# Fitting a nanobody to a helical face of a sigma-70 domain

How do you cover a surface that is both oily and charged? The target, an RNA polymerase sigma-70 region 2 domain-containing protein from Streptomyces, presents helices on which aromatic rings and leucines lie among carboxylates and arginines. A binder, here a nanobody, has to shield the nonpolar groups from water without stranding the charges. Structures and outcomes alike come from computation, not measurement.

The target: MELSLRPRIRAGDPQAFACLFEDHAHAVYGHAVQLTEDRSTAEDVVSLTFLEAWRLRELLPDAEVSDDAGDGLRAWLFGIATNVLRNTRRSARRHRAALGVAL

The starting nanobody: QVQLVESGGGLVQAGGSLRLSCAASGRTDNIFMYGWFRQAPGKEREFVAVVFVESGSTDYAHSVKGRFTISRDNAKNTVYLQMNSLKPEDTAVYYCAVFVFREVGKLHLYWGQGTQVTVSS

Predicted structure:
């Protein structure tokens, strides 16, 4: 409990990343479904979004003064998801093993 | 569940090399990411290296980049950490970890028991 969530995510703390995923994965999925209207593509987008969030972790924005409950984290993840979606047509293969979920 | 067994730790002189192994068993079909983490006495556990299962992409802590290499043997569900040019500050217990998807909104983190690496000056 020494650090807030954002610095722990930037440092590559795996428990903080699990929390990020658990708090936001459903929202990222819903965002992707709205943009694609394809559930299988949305599943791939969730997996790739969190892969990219890990890779970009040091660029995670600082919290705003009025930011509570991770609203800025969700916006950041949605930005990543949008970029992932633009590239998904080039990577059409489903990531079933990585996602492992019946959606 | 997933069980992780690490091996390969030991005592080595500065400048030397070690190769750590981590064998995953159990429900391994939904592993998203393998990782190596380490904890020195009196310090927090820190990220060392990860490899993503589907893409094969890797990432490293800045302190080990260029010296450590993570790799994976897909057929054996085993991940390795090749540690070269070891320094006394690399002394720590090294832990293997995996992230497993269970369902949307569920990510489970499994840890090995750790293996001691000691680098003498």
């Amino acid at each position: 409990m020494e650090l807030s969530l954002r610095p722990r995510i930037r440092a590559g703390d795996p428990q903080a990343f699990a929390c990020l995923f658990e708090d936001h994965a459903h929202a990222v999925y819903g965002h992707a479904v709205q943009l694609t209207e394809d559930r299988s593509t949305a599943e791939d987008v969730v997996s790739l979004t969190f892969l990219e969030a890990w890779r970009l972790r040091e660029l995670l924005p600082d919290a705003e003064v009025s930011d509570d409950a991770g609203d800025g984290l969700r916006a950041w993840l949605f930005g990543i998801a949008t970029n992932v979606l633009r590239n998904t047509r080039r990577s059409a293969r489903r990531h079933r093993a990585a996602l492992g979920v019946a959606l | 569940q997933v069980q992780l067994v690490e091996s390969g730790g030991g005592l080595v002189q500065a400048g030397g090399s070690l190769r750590l192994s981590c064998a995953a068993s159990g429900r391994t079909d939904n592993i998203f990411m393998y990782g190596w983490f380490r904890q020195a006495p009196g310090k927090e556990r820190e990220f060392v290296a990860v490899v993503f299962v589907e893409s094969g992409s890797t990432d490293y802590a800045h302190s080990v980049k260029g010296r450590f290499t993570i790799s994976r043997d897909n057929a054996k569900n085993t991940v390795y950490l090749q540690m070269n040019s070891l320094k006394p500050e690399d002394t720590a217990v090294y832990y293997c970890a995996v992230f497993v998807f269970r369902e949307v909104g569920k990510l489970h983190l499994y840890w090995g028991q750790g293996t001691q690496v000691t680098v003498s000056s």

Numbering runs sequentially along each chain, with no antibody scheme. At the outset, the binder's CDR1 and CDR2 loops gather around target Trp54, CDR3 reaches from target Pro14 to Tyr29, and framework residues touch both patches. Each step modifies the best design so far, the parent sequence, and is judged against it.

## CDR2 and the helix it faces

Is Glu54Trp, in the binder's CDR2, expected to enhance affinity or reduce it? It is expected to reduce it. The glutamate has no steady contact, and the tryptophan variant cannot be placed on the target with confidence, so the contacts offer no explanation. The glutamate stays.

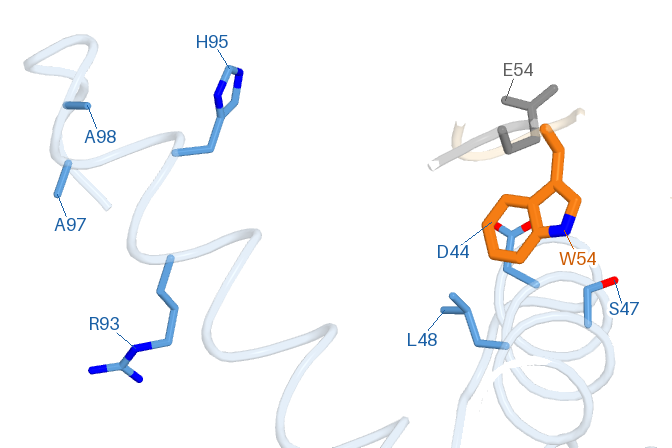
Glu54Trp, with the old side chain gray, the new one orange, and target residues, including Asp44, Ser47 and Leu48, blue. These views use one predicted model apiece and draw its polar contacts as dashes; the discussion ignores those that don't recur across predictions.

How is binding affected by Ser55Trp, next door? Positively, the prediction says. The serine only grazes target Leu51, whereas the tryptophan rests against target Leu48 and Leu51. Covering these leucines with a broad ring probably outweighs the losses in CDR3, where binder Leu107 gives up packing with target Ala18 and a backbone hydrogen bond to target Glu22. Trp55 enters the parent sequence.

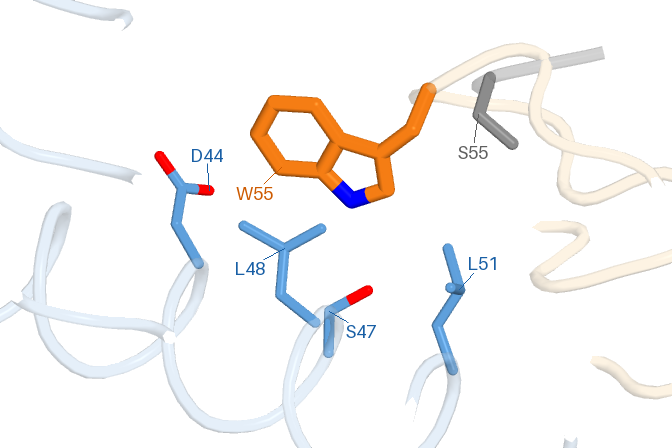
Ser55Trp beside target Asp44, Ser47, Leu48 and Leu51.

Will Glu54Gly and Trp55Gly together let the binder engage the target more strongly? No, less strongly, as modelled. Removing binder Glu54 takes a negative charge away from target Asp44, which might help, but neither glycine holds a steady contact. Uncovering target Leu48 and Leu51 is a plausible cost, as is a floppier loop. Both substitutions are dropped.

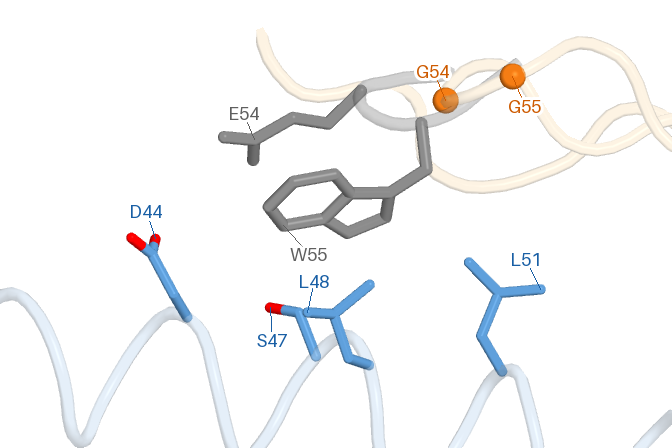
Glu54Gly and Trp55Gly with target Asp44, Ser47, Leu48 and Leu51.

## Around the target's Trp54 and Phe21

What does Val50Ile, in CDR2, do to the interaction? It is predicted to loosen it. Either side chain lies against target Trp54, but with isoleucine present, binder Met33 leaves that ring for target Phe17. The extra carbon may crowd an already snug cluster. Valine remains.

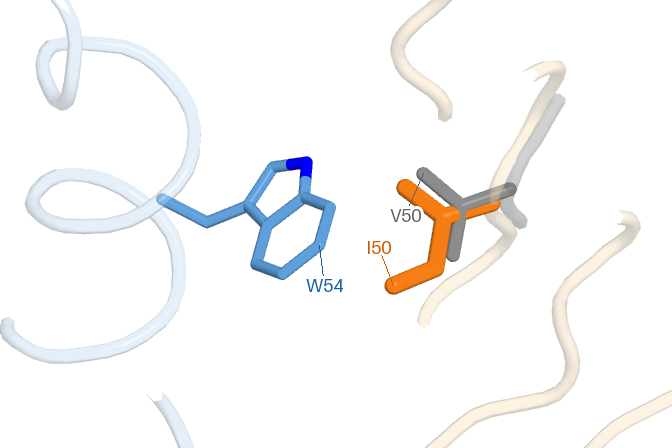
Val50Ile next to target Trp54.

How would you rate Lys106Arg, in CDR3, as a change to binding? Most likely neutral, by the prediction. Both side chains are long and positive, and both merely brush target Phe21, so little seems to change. The parent sequence keeps lysine.

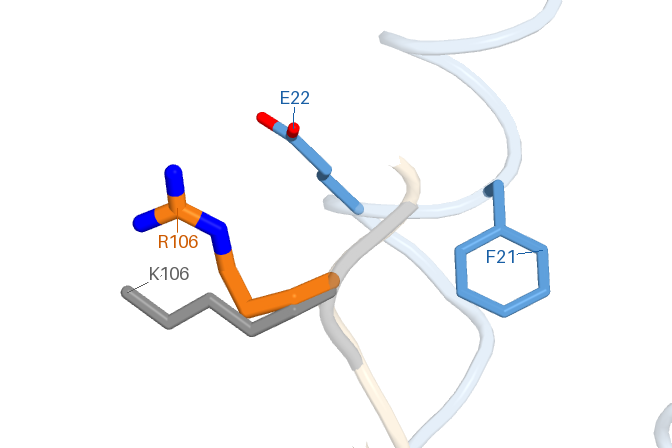
Lys106Arg with target Phe21 and Glu22.

Should we expect Phe52Trp, in CDR2, to raise affinity or lower it? We should expect it to lower it sharply. The larger ring still meets target Leu51 and Trp54, but elsewhere binder Met33 loses target Trp54, binder Phe99 loses target Phe17, and binder Val104 loses target His26. Such scattered losses suggest that the added bulk shifts how the nanobody sits. Phenylalanine stays.

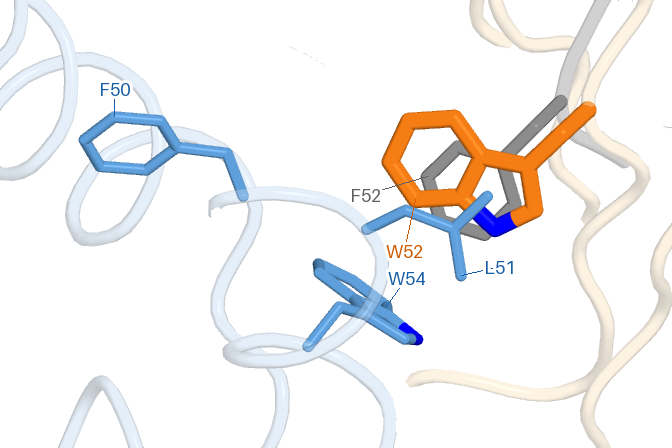
Phe52Trp among target Phe50, Leu51 and Trp54.

## The loops across both patches

How does binding respond to Phe32Tyr in CDR1 with Leu107Tyr in CDR3? Negatively, in the model. Binder Phe32 packs against target Ser47, Phe50 and Leu51; tyrosine keeps the Phe50 packing and hydrogen-bonds to the Ser47 backbone. Binder Leu107 touches target Phe17 and Phe21, while its replacement keeps only Phe21.

Elsewhere, binder Trp55 gains a hydrogen bond to target Ser47 and binder Val104 reaches target Ala25, but binder Phe99 loses target Phe17. The gains may not repay the lost nonpolar packing, though neither tyrosine can be blamed alone. Neither is kept.

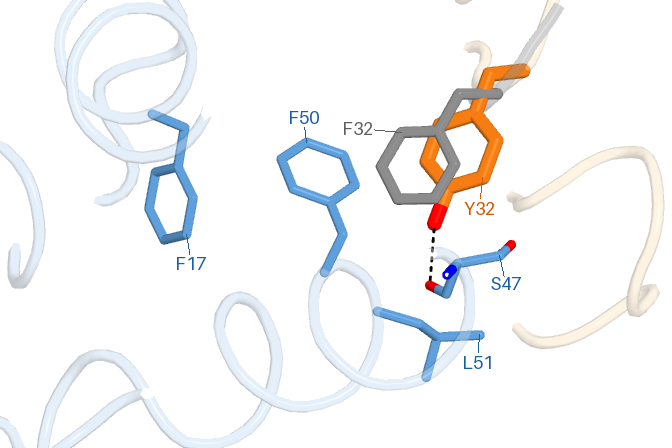
Phe32Tyr with target Phe17, Ser47, Phe50 and Leu51.

Will Thr58Leu in CDR2 and Val104Thr in CDR3 give a stronger grip? No, a weaker one is predicted. Binder Thr58 has a backbone hydrogen bond with target Arg55, which leucine hardly touches. Threonine at binder position 104 retains target Tyr29 but lets go of His26. Binder Met33 also loses target Trp54, and binder His62 its hydrogen bond to target Glu58. Either substitution could be responsible, and both are discarded.

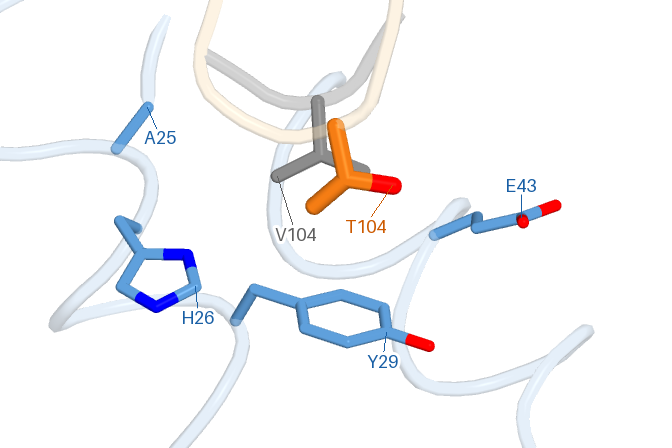
Val104Thr near target Ala25, His26, Tyr29 and Glu43.

## CDR1 and CDR2 at the target's tryptophan

What does Phe52Ile do to the interaction? It loosens it greatly, as computed. Binder Phe52 covers target Leu51 and Trp54; with isoleucine, no reliable arrangement of the complex emerges. Since tryptophan also fares badly, this CDR2 position seems to need both the flatness and the size of phenylalanine, which stays.

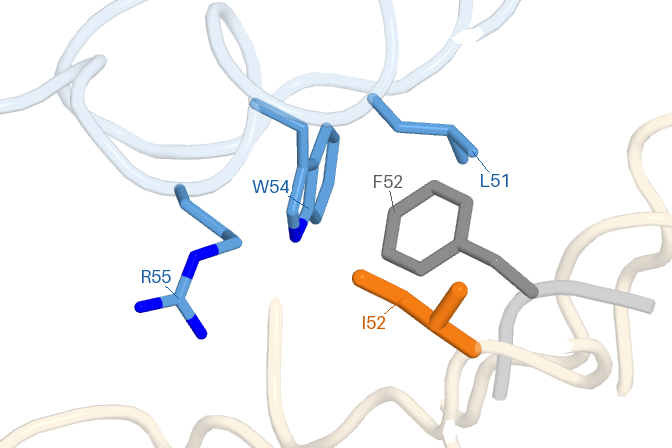
Phe52Ile with target Leu51, Trp54 and Arg55.

How should we rate Met33Lys, in CDR1? Most likely very harmful to predicted binding. Methionine lies against target Trp54, while the lysine variant has no dependable binding mode. Both side chains are long and flexible, but lysine ends in a charge that is probably costly to bury here. Methionine is retained.

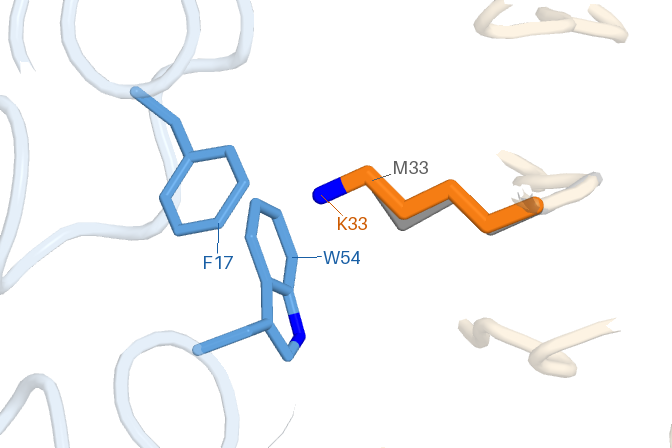
Met33Lys laid onto the parent's pose, with target Phe17 and Trp54.

Are Phe32Leu in CDR1 and Asp59Leu in CDR2 expected to enhance affinity or reduce it? To reduce it, by a wide margin. In the parent, binder Phe32 contacts target Ser47, Phe50 and Leu51. Binder Asp59 packs against and hydrogen-bonds to target Trp54, and forms a salt bridge with target Arg57. A leucine side chain can supply neither polar bond, but the variant's placement is too uncertain to show what fails. The pair is set aside.

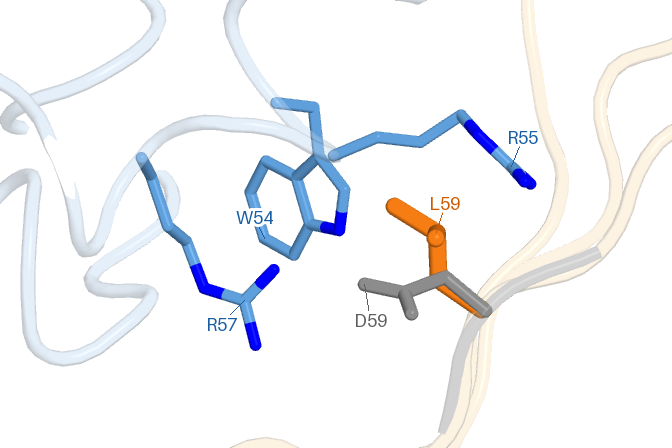
Asp59Leu overlaid on the parent's pose, with target Trp54, Arg55 and Arg57.

## CDR3 from the target's Tyr29 to Pro14

How is binding affected by Gly105Phe, in CDR3? Positively, according to the model. Glycine only skims target Phe21, Glu22, Ala25 and His26. Phenylalanine settles against target Ala25, Tyr29 and Val46, apparently filling a largely nonpolar space that glycine leaves empty. Binder Val104 loses target His26, but Phe105 joins the parent sequence.

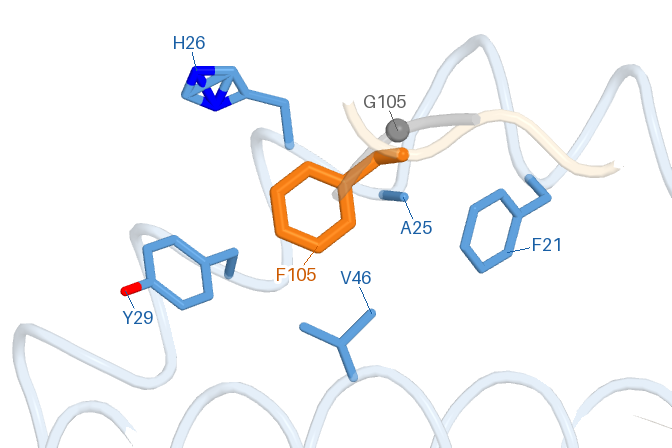
Gly105Phe among target Phe21, Ala25, His26, Tyr29 and Val46.

Will Leu109Trp, further along CDR3, let the binder engage more strongly? No, far less strongly, by the prediction. Leucine fits against target Pro14 and Gln15, and the tryptophan variant finds no convincing position on the target. Perhaps the large ring lacks room, since binder Phe37, Phe99 and Trp111 also surround that proline. Leucine stays.

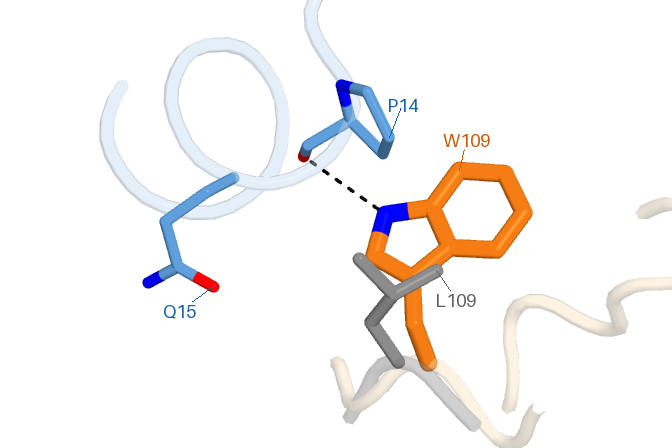
Leu109Trp beside target Pro14 and Gln15.

## The target's arginines and Phe21

What do Ser57Lys in CDR2 and Leu107Gln in CDR3 do to the interaction? They are predicted to loosen it severely. Serine sits against target Leu51, whereas lysine brings a positive charge close to target Arg55. Glutamine gives up leucine's contact with target Phe21. Binder His108 picks up that ring and binder Leu109 reaches target Ala18, but binder Phe105 loses target Ala25 and Tyr29. Repulsion and disturbed packing may both contribute, and neither substitution goes forward.

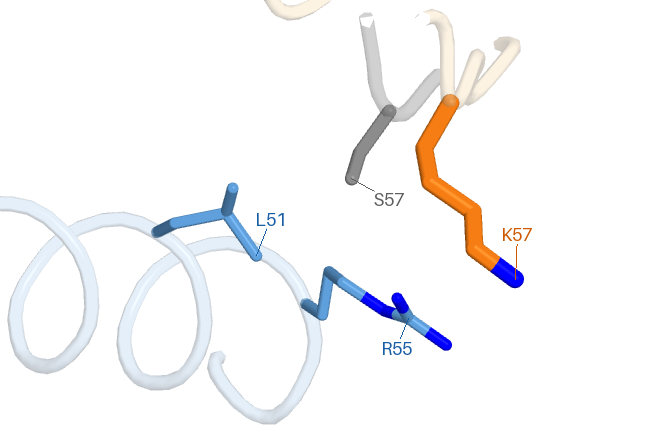
Ser57Lys with target Leu51 and Arg55.

How would you rate Asp59Trp in CDR2 combined with Phe101Leu in CDR3? Very harmful to modelled binding, most likely. Tryptophan keeps aspartate's packing with target Trp54 and Arg55 and adds Leu51, but forfeits the hydrogen bond to target Trp54 and the salt bridge to Arg57. Leucine, like the phenylalanine before it, touches target Phe21.

Binder Phe99 gains target Ala18 and binder Leu107 recovers its backbone hydrogen bond to target Glu22, while binder Phe32 loses target Phe50 and Leu51. The missing aspartate is a reasonable suspect, though its effect is not isolated. The parent sequence stands.

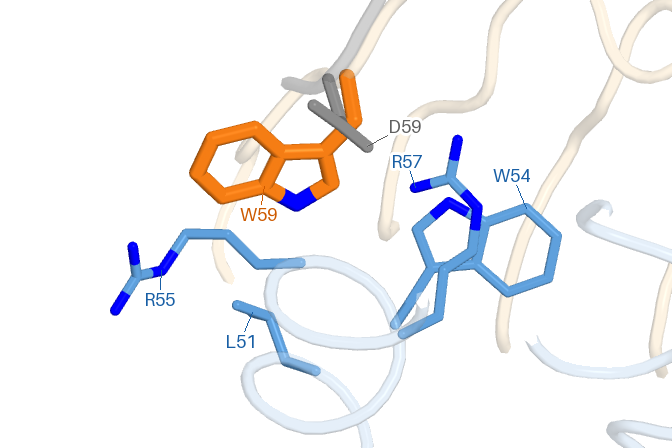
Asp59Trp with target Leu51, Trp54, Arg55 and Arg57.

## Along the CDR3 loop

Is Val104Ile expected to raise affinity or lower it? It is expected to do neither. In this parent, binder Val104 has no lasting contact with the target, and isoleucine makes none either, so the extra carbon presumably has nothing to cover. Valine remains.

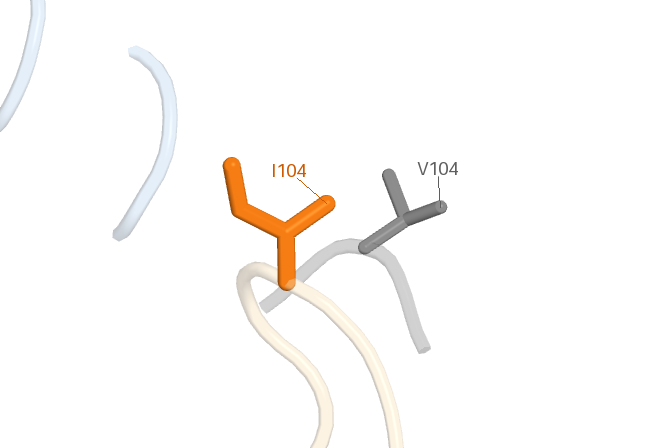
Val104Ile, with no target residue near enough to be drawn.

How does binding respond to Phe99Leu together with His108Asp? Positively, as computed. Binder Phe99 touches target Pro14 and Phe17, and leucine keeps only Phe17. Neither histidine nor aspartate at binder position 108 holds a steady contact. The contacts do not explain the gain, and we cannot assign it to either substitution. Both enter the parent sequence.

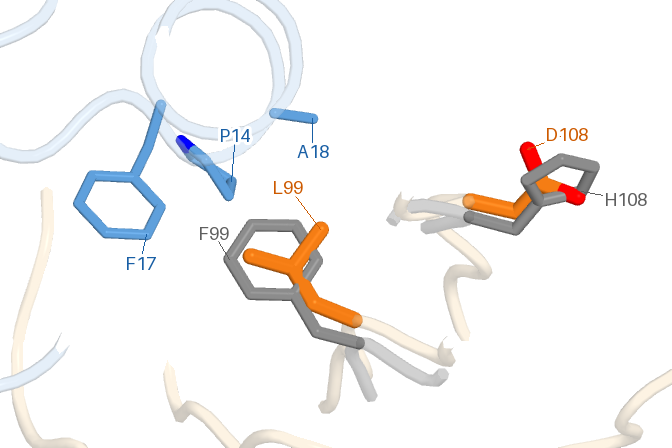
Phe99Leu and His108Asp with target Pro14, Phe17 and Ala18.

Will Lys106Arg let this new parent engage the target more strongly? No, about as strongly, the model suggests. Lysine now lies against target Glu22, while arginine only brushes that residue and target Phe21, forming no salt bridge. Binder Trp55 also loses contact with target Asp44, apparently at little cost. Lysine stays.

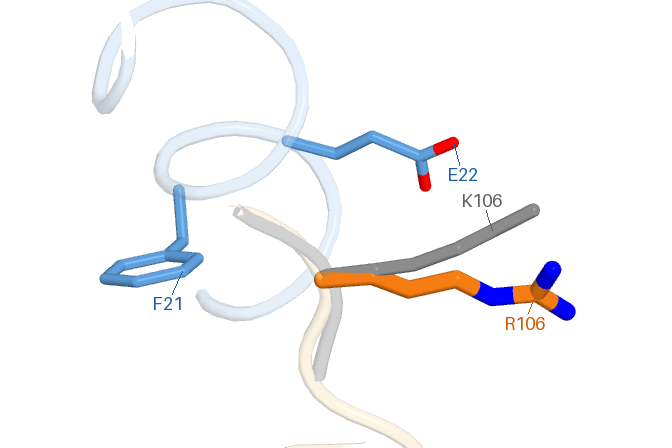
Lys106Arg beside target Phe21 and Glu22.

## The whole interface

The best design carries Ser55Trp, Phe99Leu, Gly105Phe and His108Asp. It is predicted to bind far better than the starting nanobody, and its interface is modelled with confidence.

Its sequence: QVQLVESGGGLVQAGGSLRLSCAASGRTDNIFMYGWFRQAPGKEREFVAVVFVEWGSTDYAHSVKGRFTISRDNAKNTVYLQMNSLKPEDTAVYYCAVLVFREVFKLDLYWGQGTQVTVSS

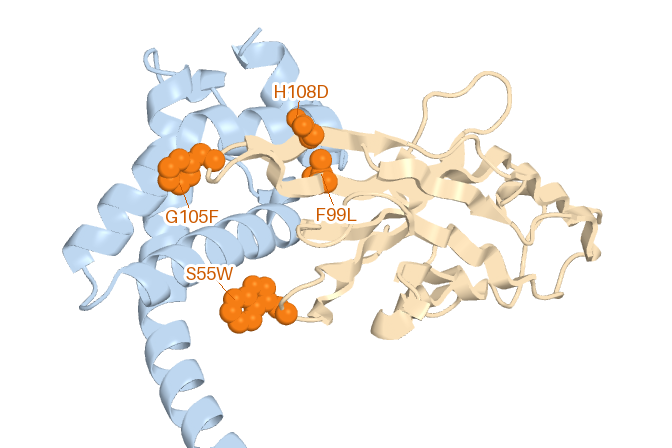
The final complex, with the target pale blue, the binder pale orange, and side chains that differ from the start as orange spheres.

So what does this target want? The predictions favor aromatic side chains where small residues leave nonpolar surface uncovered: tryptophan at binder position 55 over target Leu48 and Leu51, and phenylalanine at 105 beside target Ala25 and Tyr29. Around target Trp54, they favor the existing nonpolar fit of binder Met33, Val50 and Phe52. At target Pro14, they prefer binder Leu109 to a bulky tryptophan. Binder framework residues Phe37, Phe47 and Trp111 support these patches but are never varied.

Paired substitutions give less certain guidance. They favor keeping binder Asp59 opposite target Arg57, along with nonpolar Phe32, Phe101 and Leu107 on the binder against the target's phenylalanines. Binder Leu99 and Asp108 are supported only as a pair.

The predictions argue against extra bulk at binder positions 50, 52 and 109, against losing the ring at 52, and against lysine at 33 or, more tentatively, at 57 near target Arg55. Conservative swaps at binder positions 104 and 106 are expected to change little.